# Heavy-chain substitutions in an antibody Fv against a Prochlorococcus DUF2470 protein

The target is a DUF2470 domain-containing protein from Prochlorococcus, possibly just one domain of it.

Target sequence: MKEEELNSEVCDRICKHMNEDHQDAINQYALHYGKITEFKNVIMKTLNSEYLELETDKELIQINFDHTLKDSEDAHKTLIHMLKTISKQC

Starting Fv, numbered sequentially along each chain: VH: QVQLVQSGAEVKKPGSSVKVSCKASGGIFSYLAISWVRQAPGQGLEWMGGIDLYFEIVNYAQKFQGRVTITADESTSTAYMELSSLRSEDTAVYYCARMRNTRTGYYLDVWGKGTTVTVSS VL: QSVLTQPPSVSAAPGQKVTISCSGSSSNIGLYGVSWYQQLPGTAPKLLIYDSNKRASGIPDRFSGSKSGTSATLGITGLQTGDEADYYCGTRDISLNELAVFGGGTKLTVL

Predicted structure:
């Protein structure tokens, strides 16, 4: 994937991909980073350079990145790192 | 729409290896997850393993651990499955399939046509 | 020996209804959604049902799925001769750490 500026169209495309193809990862982000244990459904509602938002059946959760995302490649690498960090702690 | 095109039929001797390719088109390759499933003549489906290209994770079925290697080449949009130390019971049709994920599990929604591998002496 | 058990065969007349069962355990169907695949003779499998009860794109509503406890069921109504195929259930298994395990398959005969 080439570098793209994180405008609304690019961010919506990332969220769509995560929601369609990586629901297990989204669930793990909610459990680990969101610190919630009871929910039925979760989607990635928003992604921007500073945070992502998860919408559950109970609440909206904001998870701040550990840095400001530079572009779409940085967003991708950050999402990978976040998931691998969860796997390392299990 | 995602399409998966597999390499052609192979005839192999016992003890050798086979590497089957699965070329993807019609989507973003790095967003895919690809599973490998085999089917011996007259038998059922066996999941061999899969690769999630987005998260860079590979999983192998226990039966094939140590003999199977699943890789991908982004520059050619191609996934590979290599099975080593072939035996006659490895004679089968080998499928690649796109693996999708929900909160509760995985499913295989796009399938290649299969690659027949025959192991005989 | 699959961890998912299906009857080896089922049969019914055209126009009738049939169900195909898939029996698993607390390490698979008890935790995860079930998918169903149709394999016509000489072809690759095709996804019918995912997440236990959702139809794949282009699959007519006479195909349905459900699960209860550690078992799942594929239902087919209005049977057609073109439905003669092998049918497989699939799911994830946490004990095996396998993202997909398949049942042994069920041969449907329509007559």
């Amino acid at each position: 994937m080439k570098e793209e500026e994180l405008n609304s169209e690019v961010c919506d495309r990332i969220c769509k991909h995560m929601n369609e193809d990586h629901q297990d990862a989204i669930n793990q982000y909610a459990l680990h980073y969101g610190k919630i244990t009871e929910f039925k459904n979760v989607i990635m509602k928003t992604l921007n350079s500073e945070y992502l938002e998860l919408e559950t059946d109970k609440e909206l959760i904001q998870i701040n990145f550990d840095h400001t995302l530079k572009d779409s490649e940085d967003a991708h690498k950050t999402l990978i790192h976040m998931l691998k960090t969860i796997s390392k702690q299990c | 729409q995602v399409q998966l095109v597999q390499s052609g039929a192979e005839v192999k001797k016992p003890g050798s290896s086979v590497k089957v390719s699965c070329k993807a088109s019609g989507g973003i390759f790095s967003y895919l997850a690809i599973s490998w499933v085999r089917q011996a003549p007259g038998q059922g489906l066996e999941w061999m393993g899969g690769i999630d290209l987005y998260f860079e994770i590979v999983n192998y079925a226990q039966k094939f651990q140590g003999r199977v290697t699943i890789t991908a080449d982004e520059s050619t949009s191609t996934a590979y499955m290599e099975l080593s130390s072939l035996r006659s019971e490895d004679t089968a049709v080998y499928y690649c399939a796109r693996m999708r994920n929900t909160r509760t599990g995985y499913y295989l929604d796009v399938w290649g046509k299969g690659t027949t591998v025959t192991v005989s002496s | 020996q699959s961890v998912l058990t299906q009857p080896p065969s089922v049969s019914a007349a055209p126009g009738q209804k049939v169900t195909i069962s898939c029996s698993g355990s607390s390490s698979n169907i008890g935790l995860y959604g079930v998918s169903w695949y149709q394999q016509l003779p000489g072809t690759a499998p095709k996804l019918l049902i995912y997440d236990s009860n959702k139809r794949a794109s282009g699959i007519p509503d006479r195909f349905s799925g459900s699960k209860s406890g550690t078992s799942a069921t594929l239902g087919i109504t209005g049977l057609q001769t073109g439905d003669e195929a092998d049918y497989y259930c699939g799911t994830r298994d946490i004990s095996l750490n396998e993202l997909a395990v398949f049942g042994g398959g069920t041969k449907l005969t329509v007559l």

All structures and outcomes here come from prediction, not from measured binding.

## 1. Ile28→Arg/Tyr31→Phe

With heavy-chain Ile28→Arg/Tyr31→Phe, the modelled interaction gets weaker. In the starting design, these CDR-H1 residues do different things: Tyr31 rests against target His17, while Ile28 has no stable partner. The mutant cannot be placed reliably on the target, so contacts cannot tell us whether the added charge or the missing hydroxyl matters.

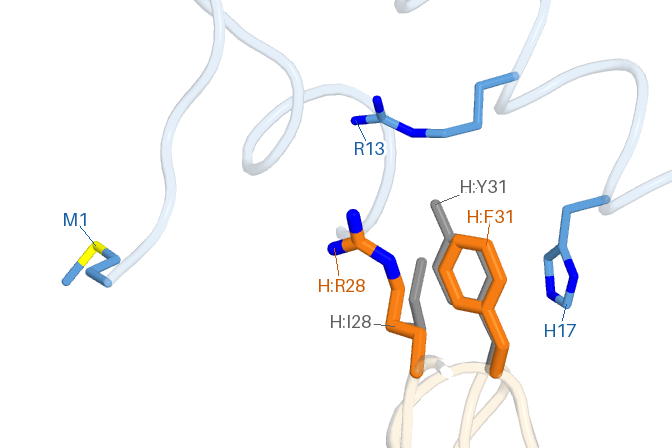
Heavy-chain Ile28→Arg/Tyr31→Phe near target Met1, Arg13 and His17, with old side chains gray, new ones orange and target residues blue. The close-ups each come from a single predicted structure, whose polar contacts are dashed; the description keeps to bonds found in a majority of the models.

## 2. Ile28→Leu/Phe55→Asn

Computed binding goes down for heavy-chain Ile28→Leu/Phe55→Asn, and the binding mode becomes uncertain. Phe55, in CDR-H2, normally sits among target Met18, His22, Ala25, Leu79, Ile80 and Leu83. A small polar amide is a poor match for that mostly hydrophobic pocket, making it a likelier cause than the conservative change at 28.

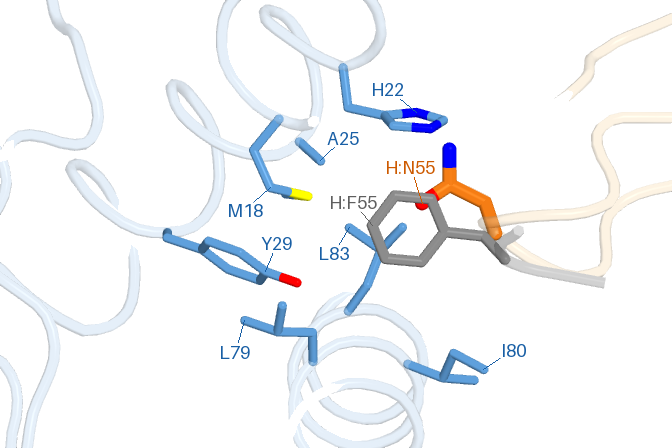
Heavy-chain Phe55→Asn, overlaid on the earlier design's pose, with target Met18, His22, Ala25, Ile80 and Leu83.

## 3. Ile57→Gly/Arg100→Glu

The predicted effect of heavy-chain Ile57→Gly/Arg100→Glu is negative, with no dependable pose. Ile57 only grazes target Leu83, but Arg100 in CDR-H3 forms a salt bridge with target Asp21. Glutamate would presumably turn that attraction into repulsion.

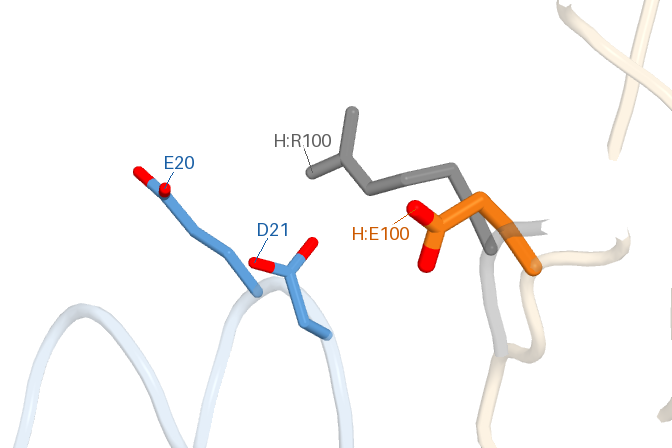
Heavy-chain Arg100→Glu beside target Glu20 and Asp21.

## 4. Ile28→Glu/Asn101→Arg

Heavy-chain Ile28→Glu/Asn101→Arg weakens the modelled interaction. Asn101, in CDR-H3, hydrogen bonds to the backbone of target Gln23 and Asp24, and a long arginine may be unable to reproduce that geometry. This is tentative, since the mutant's placement is unresolved.

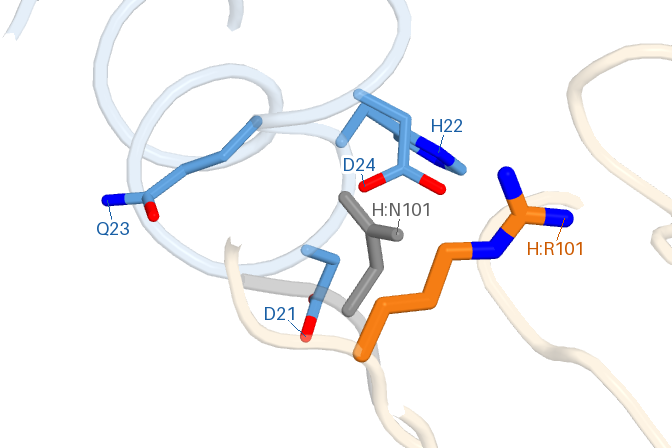
Heavy-chain Asn101→Arg with target Asp21, His22, Gln23 and Asp24.

## 5. Tyr54→Trp/Asn101→Gln

For heavy-chain Tyr54→Trp/Asn101→Gln, computed binding goes up sharply. In CDR-H2, Trp54 retains tyrosine's packing against target His17, Met18, His22 and His76, plus the backbone hydrogen bond to His76. Its larger ring also reaches target Met1 and Ile14.

Gln101 keeps the amide but adds a methylene. It preserves the bonds to the backbone of target Gln23 and Asp24, adds bonds to the His22 backbone and the Asp24 side chain, and packs against Asp21, His22 and Asp24. Heavy-chain Tyr31 also gains a hydrogen bond to target Arg13. Both substitutions plausibly help by extending existing chemistry, and this mutant becomes the working design.

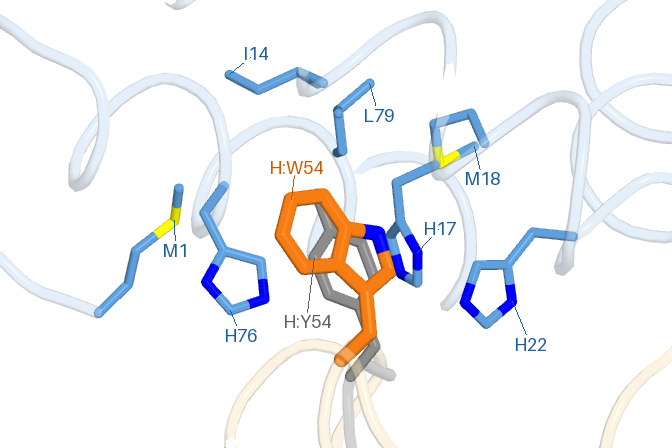
Heavy-chain Tyr54→Trp among target Met1, Ile14, His17, Met18, His22 and His76.

## 6. Phe55→Tyr/Arg100→Trp

Heavy-chain Phe55→Tyr/Arg100→Trp makes the modelled interaction much weaker, and no trustworthy pose emerges. Tryptophan cannot replace the salt bridge to target Asp21, while tyrosine brings a hydroxyl to the hydrophobic pocket. Either could be responsible.

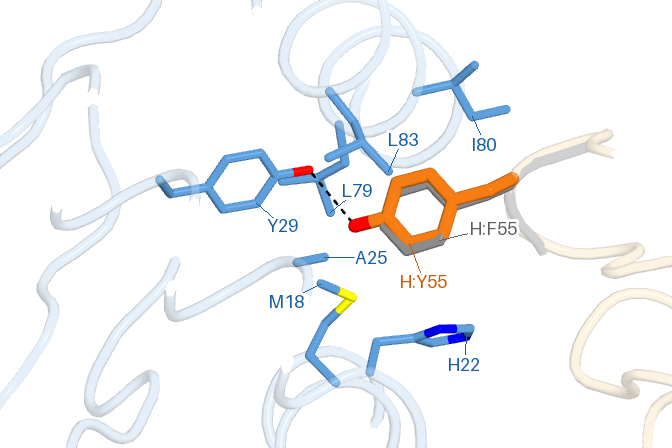
Heavy-chain Phe55→Tyr with target Met18, His22, Ala25, Tyr29, Ile80 and Leu83.

## 7. Phe55→Met/Gln101→Ile

The predicted effect of heavy-chain Phe55→Met/Gln101→Ile is strongly negative. Methionine is hydrophobic but lacks the flat ring that lay against target Met18 and His22, and isoleucine's side chain cannot make glutamine's hydrogen bonds. With the pose again uncertain, these explanations rest on chemistry alone.

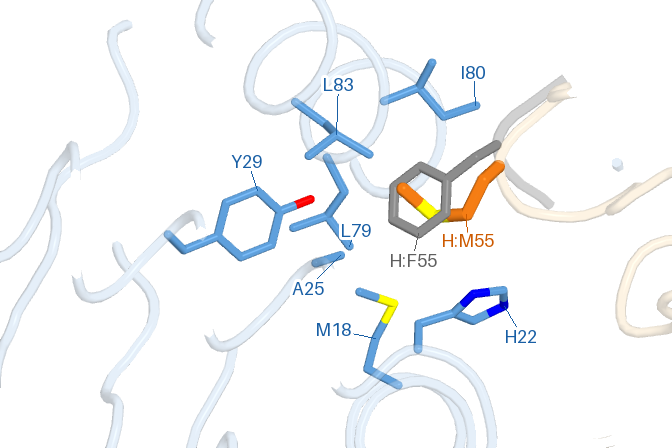
Heavy-chain Phe55→Met with target Met18, His22, Ala25, Ile80 and Leu83.

## 8. Tyr31→Glu/Tyr106→Lys

Computed binding is essentially unchanged by heavy-chain Tyr31→Glu/Tyr106→Lys. Glu31 still touches target His17 but gives up tyrosine's contacts with Arg13. In CDR-H3, Lys106 forms a salt bridge with target Asp24, which tyrosine only brushed. Heavy-chain Gln101 gains a bond to the Asp21 backbone but stops packing against Asp24, and Trp54 loses target Ile14. Gains and losses may cancel, and the working design stays as it is.

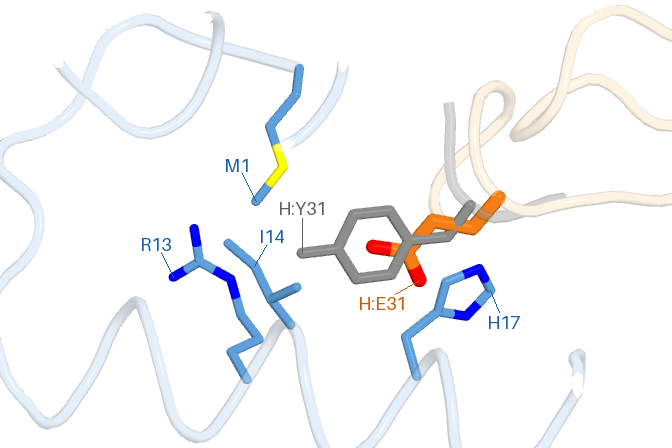
Heavy-chain Tyr31→Glu near target Arg13, Ile14 and His17.

## 9. Ile57→Gly/Thr102→Ala

Heavy-chain Ile57→Gly/Thr102→Ala has a neutral predicted effect and is not kept. Only glancing contacts with target Leu83 and Gln23 disappear, while heavy-chain Ile28 settles against target Arg13 and Arg100 gains a salt bridge with target Glu20. Tolerance of Gly57 here points toward Glu100 as the problem in mutant 3.

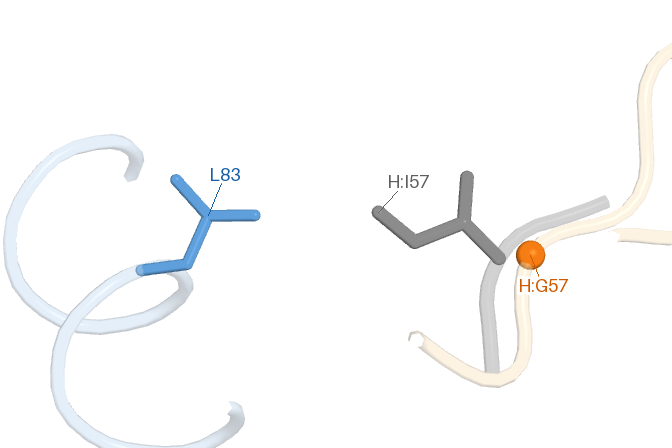
Heavy-chain Ile57→Gly next to target Leu83.

## 10. Ile28→Arg/Phe55→Leu

With heavy-chain Ile28→Arg/Phe55→Leu, computed binding drops steeply. Leu55 reaches target His22 and Leu83 but loses Met18, Ala25 and Ile80, suggesting an underfilled pocket. Arg28 lies against target Arg13, placing two positive charges together, which may add to the cost.

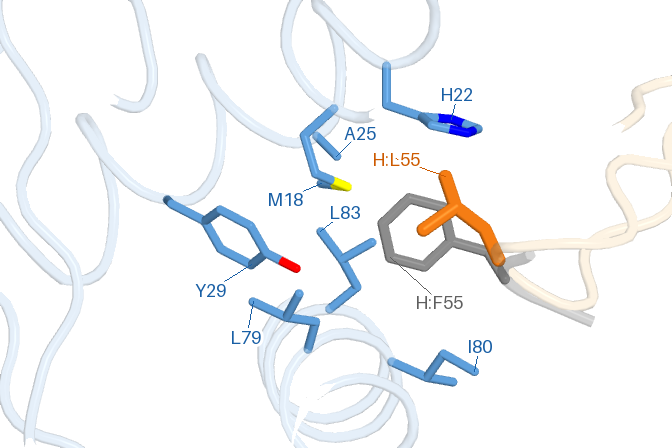
Heavy-chain Phe55→Leu with target Met18, His22, Ala25, Ile80 and Leu83.

## 11. Ile28→Tyr/Phe55→Asn

The modelled interaction gets far weaker with heavy-chain Ile28→Tyr/Phe55→Asn. Asn55 trades all of phenylalanine's packing for a hydrogen bond to target His22. Target Asp24 also loses some contact with heavy-chain Gln101, along with its salt bridge to light-chain Arg92.

Tyr28 does pack against and hydrogen bond to target Arg13, and heavy-chain Glu56 and Arg100 gain salt bridges to target Lys84 and Glu20, respectively. These additions apparently cannot make up for the losses.

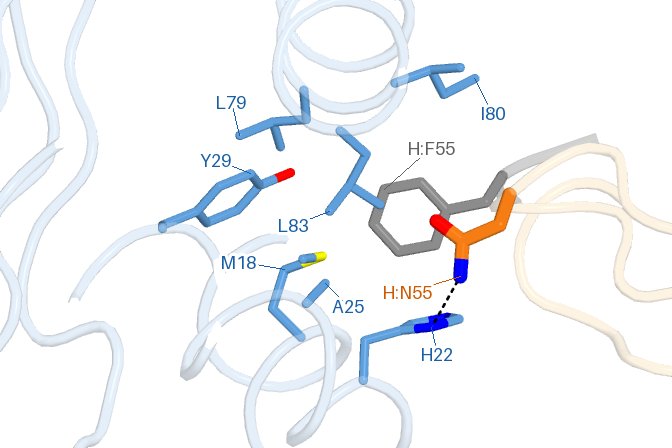
Heavy-chain Phe55→Asn with target Met18, His22, Ala25, Ile80 and Leu83.

## 12. Tyr31→Asp/Ala33→Met

Heavy-chain Tyr31→Asp/Ala33→Met strengthens the modelled interaction and becomes the working design. Asp31 stays against target His17 but drops the Arg13 contacts. Met33, also in CDR-H1, just reaches target Asp21 and His22, where alanine made no lasting contact. Heavy-chain Trp54 exchanges target Ile14 for Leu79. Methionine may fill spare room, but the contacts do not clearly explain the gain.

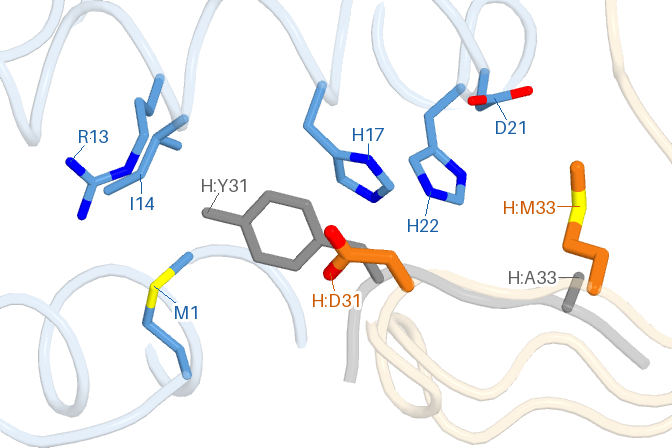
Heavy-chain Tyr31→Asp/Ala33→Met with target Arg13, His17, Asp21 and His22.

## 13. Asp31→Thr/Arg103→Lys

Computed binding goes down with heavy-chain Asp31→Thr/Arg103→Lys. Thr31 still meets target His17, and Lys103 in CDR-H3 matches arginine's packing on target Gln23 and hydrogen bond to Asn41. Losing the negative charge at 31 might matter, but the contacts offer no explanation.

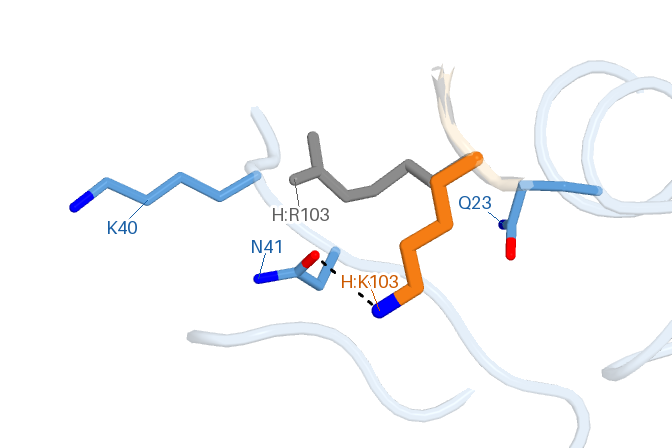
Heavy-chain Arg103→Lys near target Gln23, Lys40 and Asn41.

## 14. Phe55→Tyr/Arg100→Leu

Heavy-chain Phe55→Tyr/Arg100→Leu has a large negative predicted effect. Tyr55 preserves the pocket contacts and adds a hydrogen bond to target Tyr29, whereas Leu100 loses both the packing and the salt bridge with target Asp21. Losing arginine is the more evident cause, although a penalty for burying the hydroxyl remains possible.

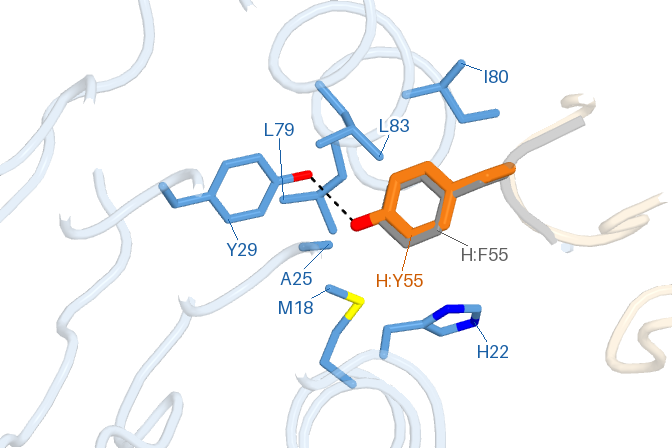
Heavy-chain Phe55→Tyr with target Met18, His22, Ala25, Tyr29, Ile80 and Leu83.

## 15. Asp52→Asn/Tyr106→His

Under heavy-chain Asp52→Asn/Tyr106→His, the modelled interaction weakens greatly. Asn52, in CDR-H2, hydrogen bonds to target His22, which aspartate only skimmed. However, the shorter His106 loses the hydrogen bond that Tyr106 makes to target Asp24 in the working design. Heavy-chain Glu56 swaps packing on target Ile80 for a salt bridge with Lys84. These modest changes do not readily account for such a large drop.

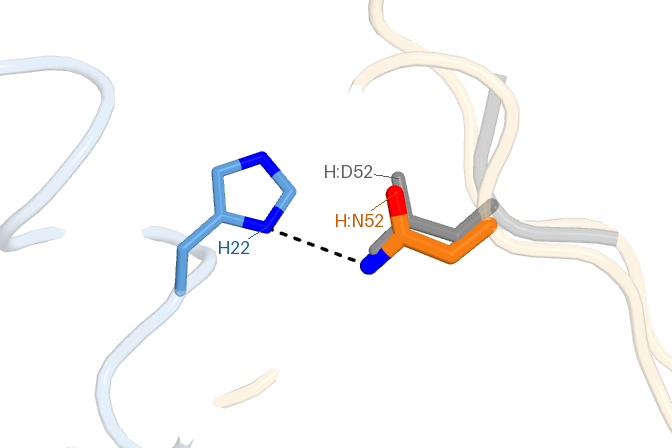
Heavy-chain Asp52→Asn beside target His22.

## 16. Ser30→Ala/Tyr106→Leu

The predicted effect is negative for heavy-chain Ser30→Ala/Tyr106→Leu. Neither residue at 30 engages the target, and Leu106 cannot hydrogen bond to target Asp24. Heavy-chain Arg103 gains a backbone bond to target Gln23, but Arg100 and Gln101 lose packing on Asp21, and Gln101 on His22 too. Position 106 may therefore help hold CDR-H3 in place.

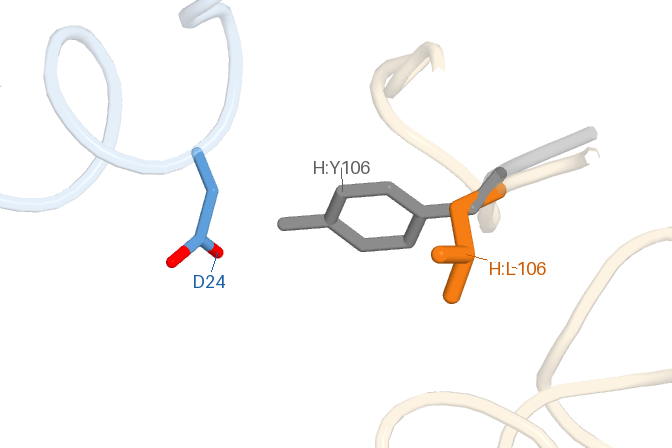
Heavy-chain Tyr106→Leu beside target Asp24.

## 17. Thr102→Ser/Arg103→Gly

Computed binding goes up for heavy-chain Thr102→Ser/Arg103→Gly, and both substitutions are kept. Ser102 loses a faint contact with target Gln23, while Gly103 gives up the bond to Asn41 and most contact with Gln23. Meanwhile, heavy-chain Met33 packs against target Asp21, and the Gln101 backbone hydrogen bonds to Asp21, although Gln101 stops packing on His22. Smaller residues may let the loop seat better around Asp21.

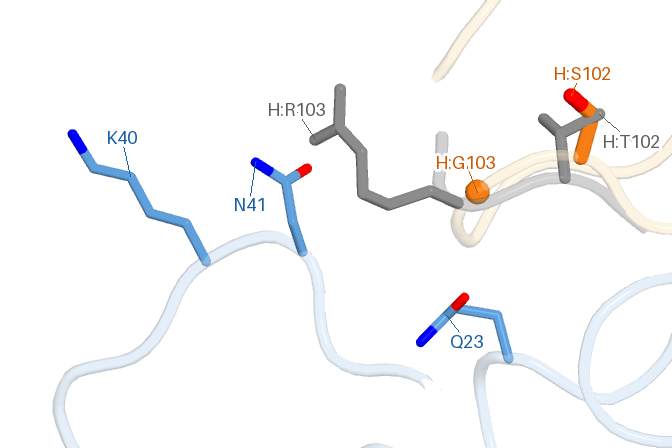
Heavy-chain Thr102→Ser/Arg103→Gly near target Gln23, Lys40 and Asn41.

## The resulting design

Mutant 17 is the best overall, with a confidently modelled interface and much stronger predicted binding than the start. It carries heavy-chain Tyr31→Asp/Ala33→Met/Tyr54→Trp/Asn101→Gln/Thr102→Ser/Arg103→Gly.

Final sequence: VH: QVQLVQSGAEVKKPGSSVKVSCKASGGIFSDLMISWVRQAPGQGLEWMGGIDLWFEIVNYAQKFQGRVTITADESTSTAYMELSSLRSEDTAVYYCARMRQSGTGYYLDVWGKGTTVTVSS VL: QSVLTQPPSVSAAPGQKVTISCSGSSSNIGLYGVSWYQQLPGTAPKLLIYDSNKRASGIPDRFSGSKSGTSATLGITGLQTGDEADYYCGTRDISLNELAVFGGGTKLTVL

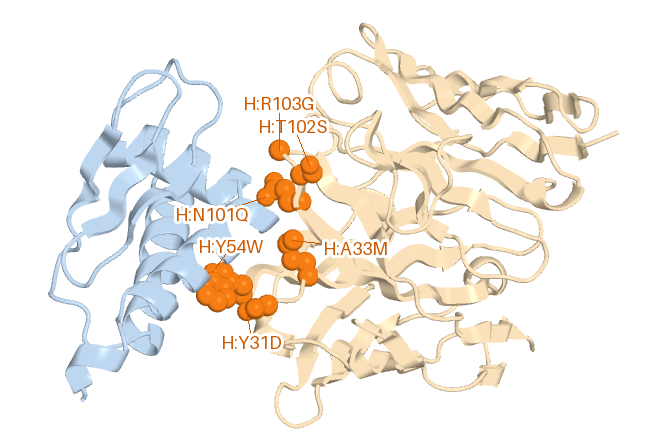
The final complex, with the target pale blue, the Fv pale orange and side chains that differ from the start as orange spheres.

## What this target wants

The predictions favor two aromatic anchors in CDR-H2: heavy-chain Trp54 against target His17, Met18, His22 and His76, and Phe55 in the pocket running from Met18 to Ile80 and Leu83. Neighbouring Glu56 contacts target Ile80 and Lys84.

At the acidic helical stretch from target Asp21 to Asp24, they favor positive charges and hydrogen-bonding groups. Heavy-chain Arg100 pairs with Asp21, light-chain Arg92 pairs with Asp24, and heavy-chain Gln101 bonds to the target backbone and Asp24. Heavy-chain position 106 does best with tyrosine or lysine, which can reach Asp24. Around this core, the preferred heavy chain has Asp31 against target His17, Met33 against Asp21, and small residues at 102 and 103.

Because substitutions came in pairs, individual preferences remain inferences. Still, the predictions argue against replacing heavy-chain Phe55 or Arg100, removing the amide at 101, putting arginine at 28 beside target Arg13, or combining Asn52 with His106. Extra polar contacts at the edges do not appear to compensate for a disrupted core.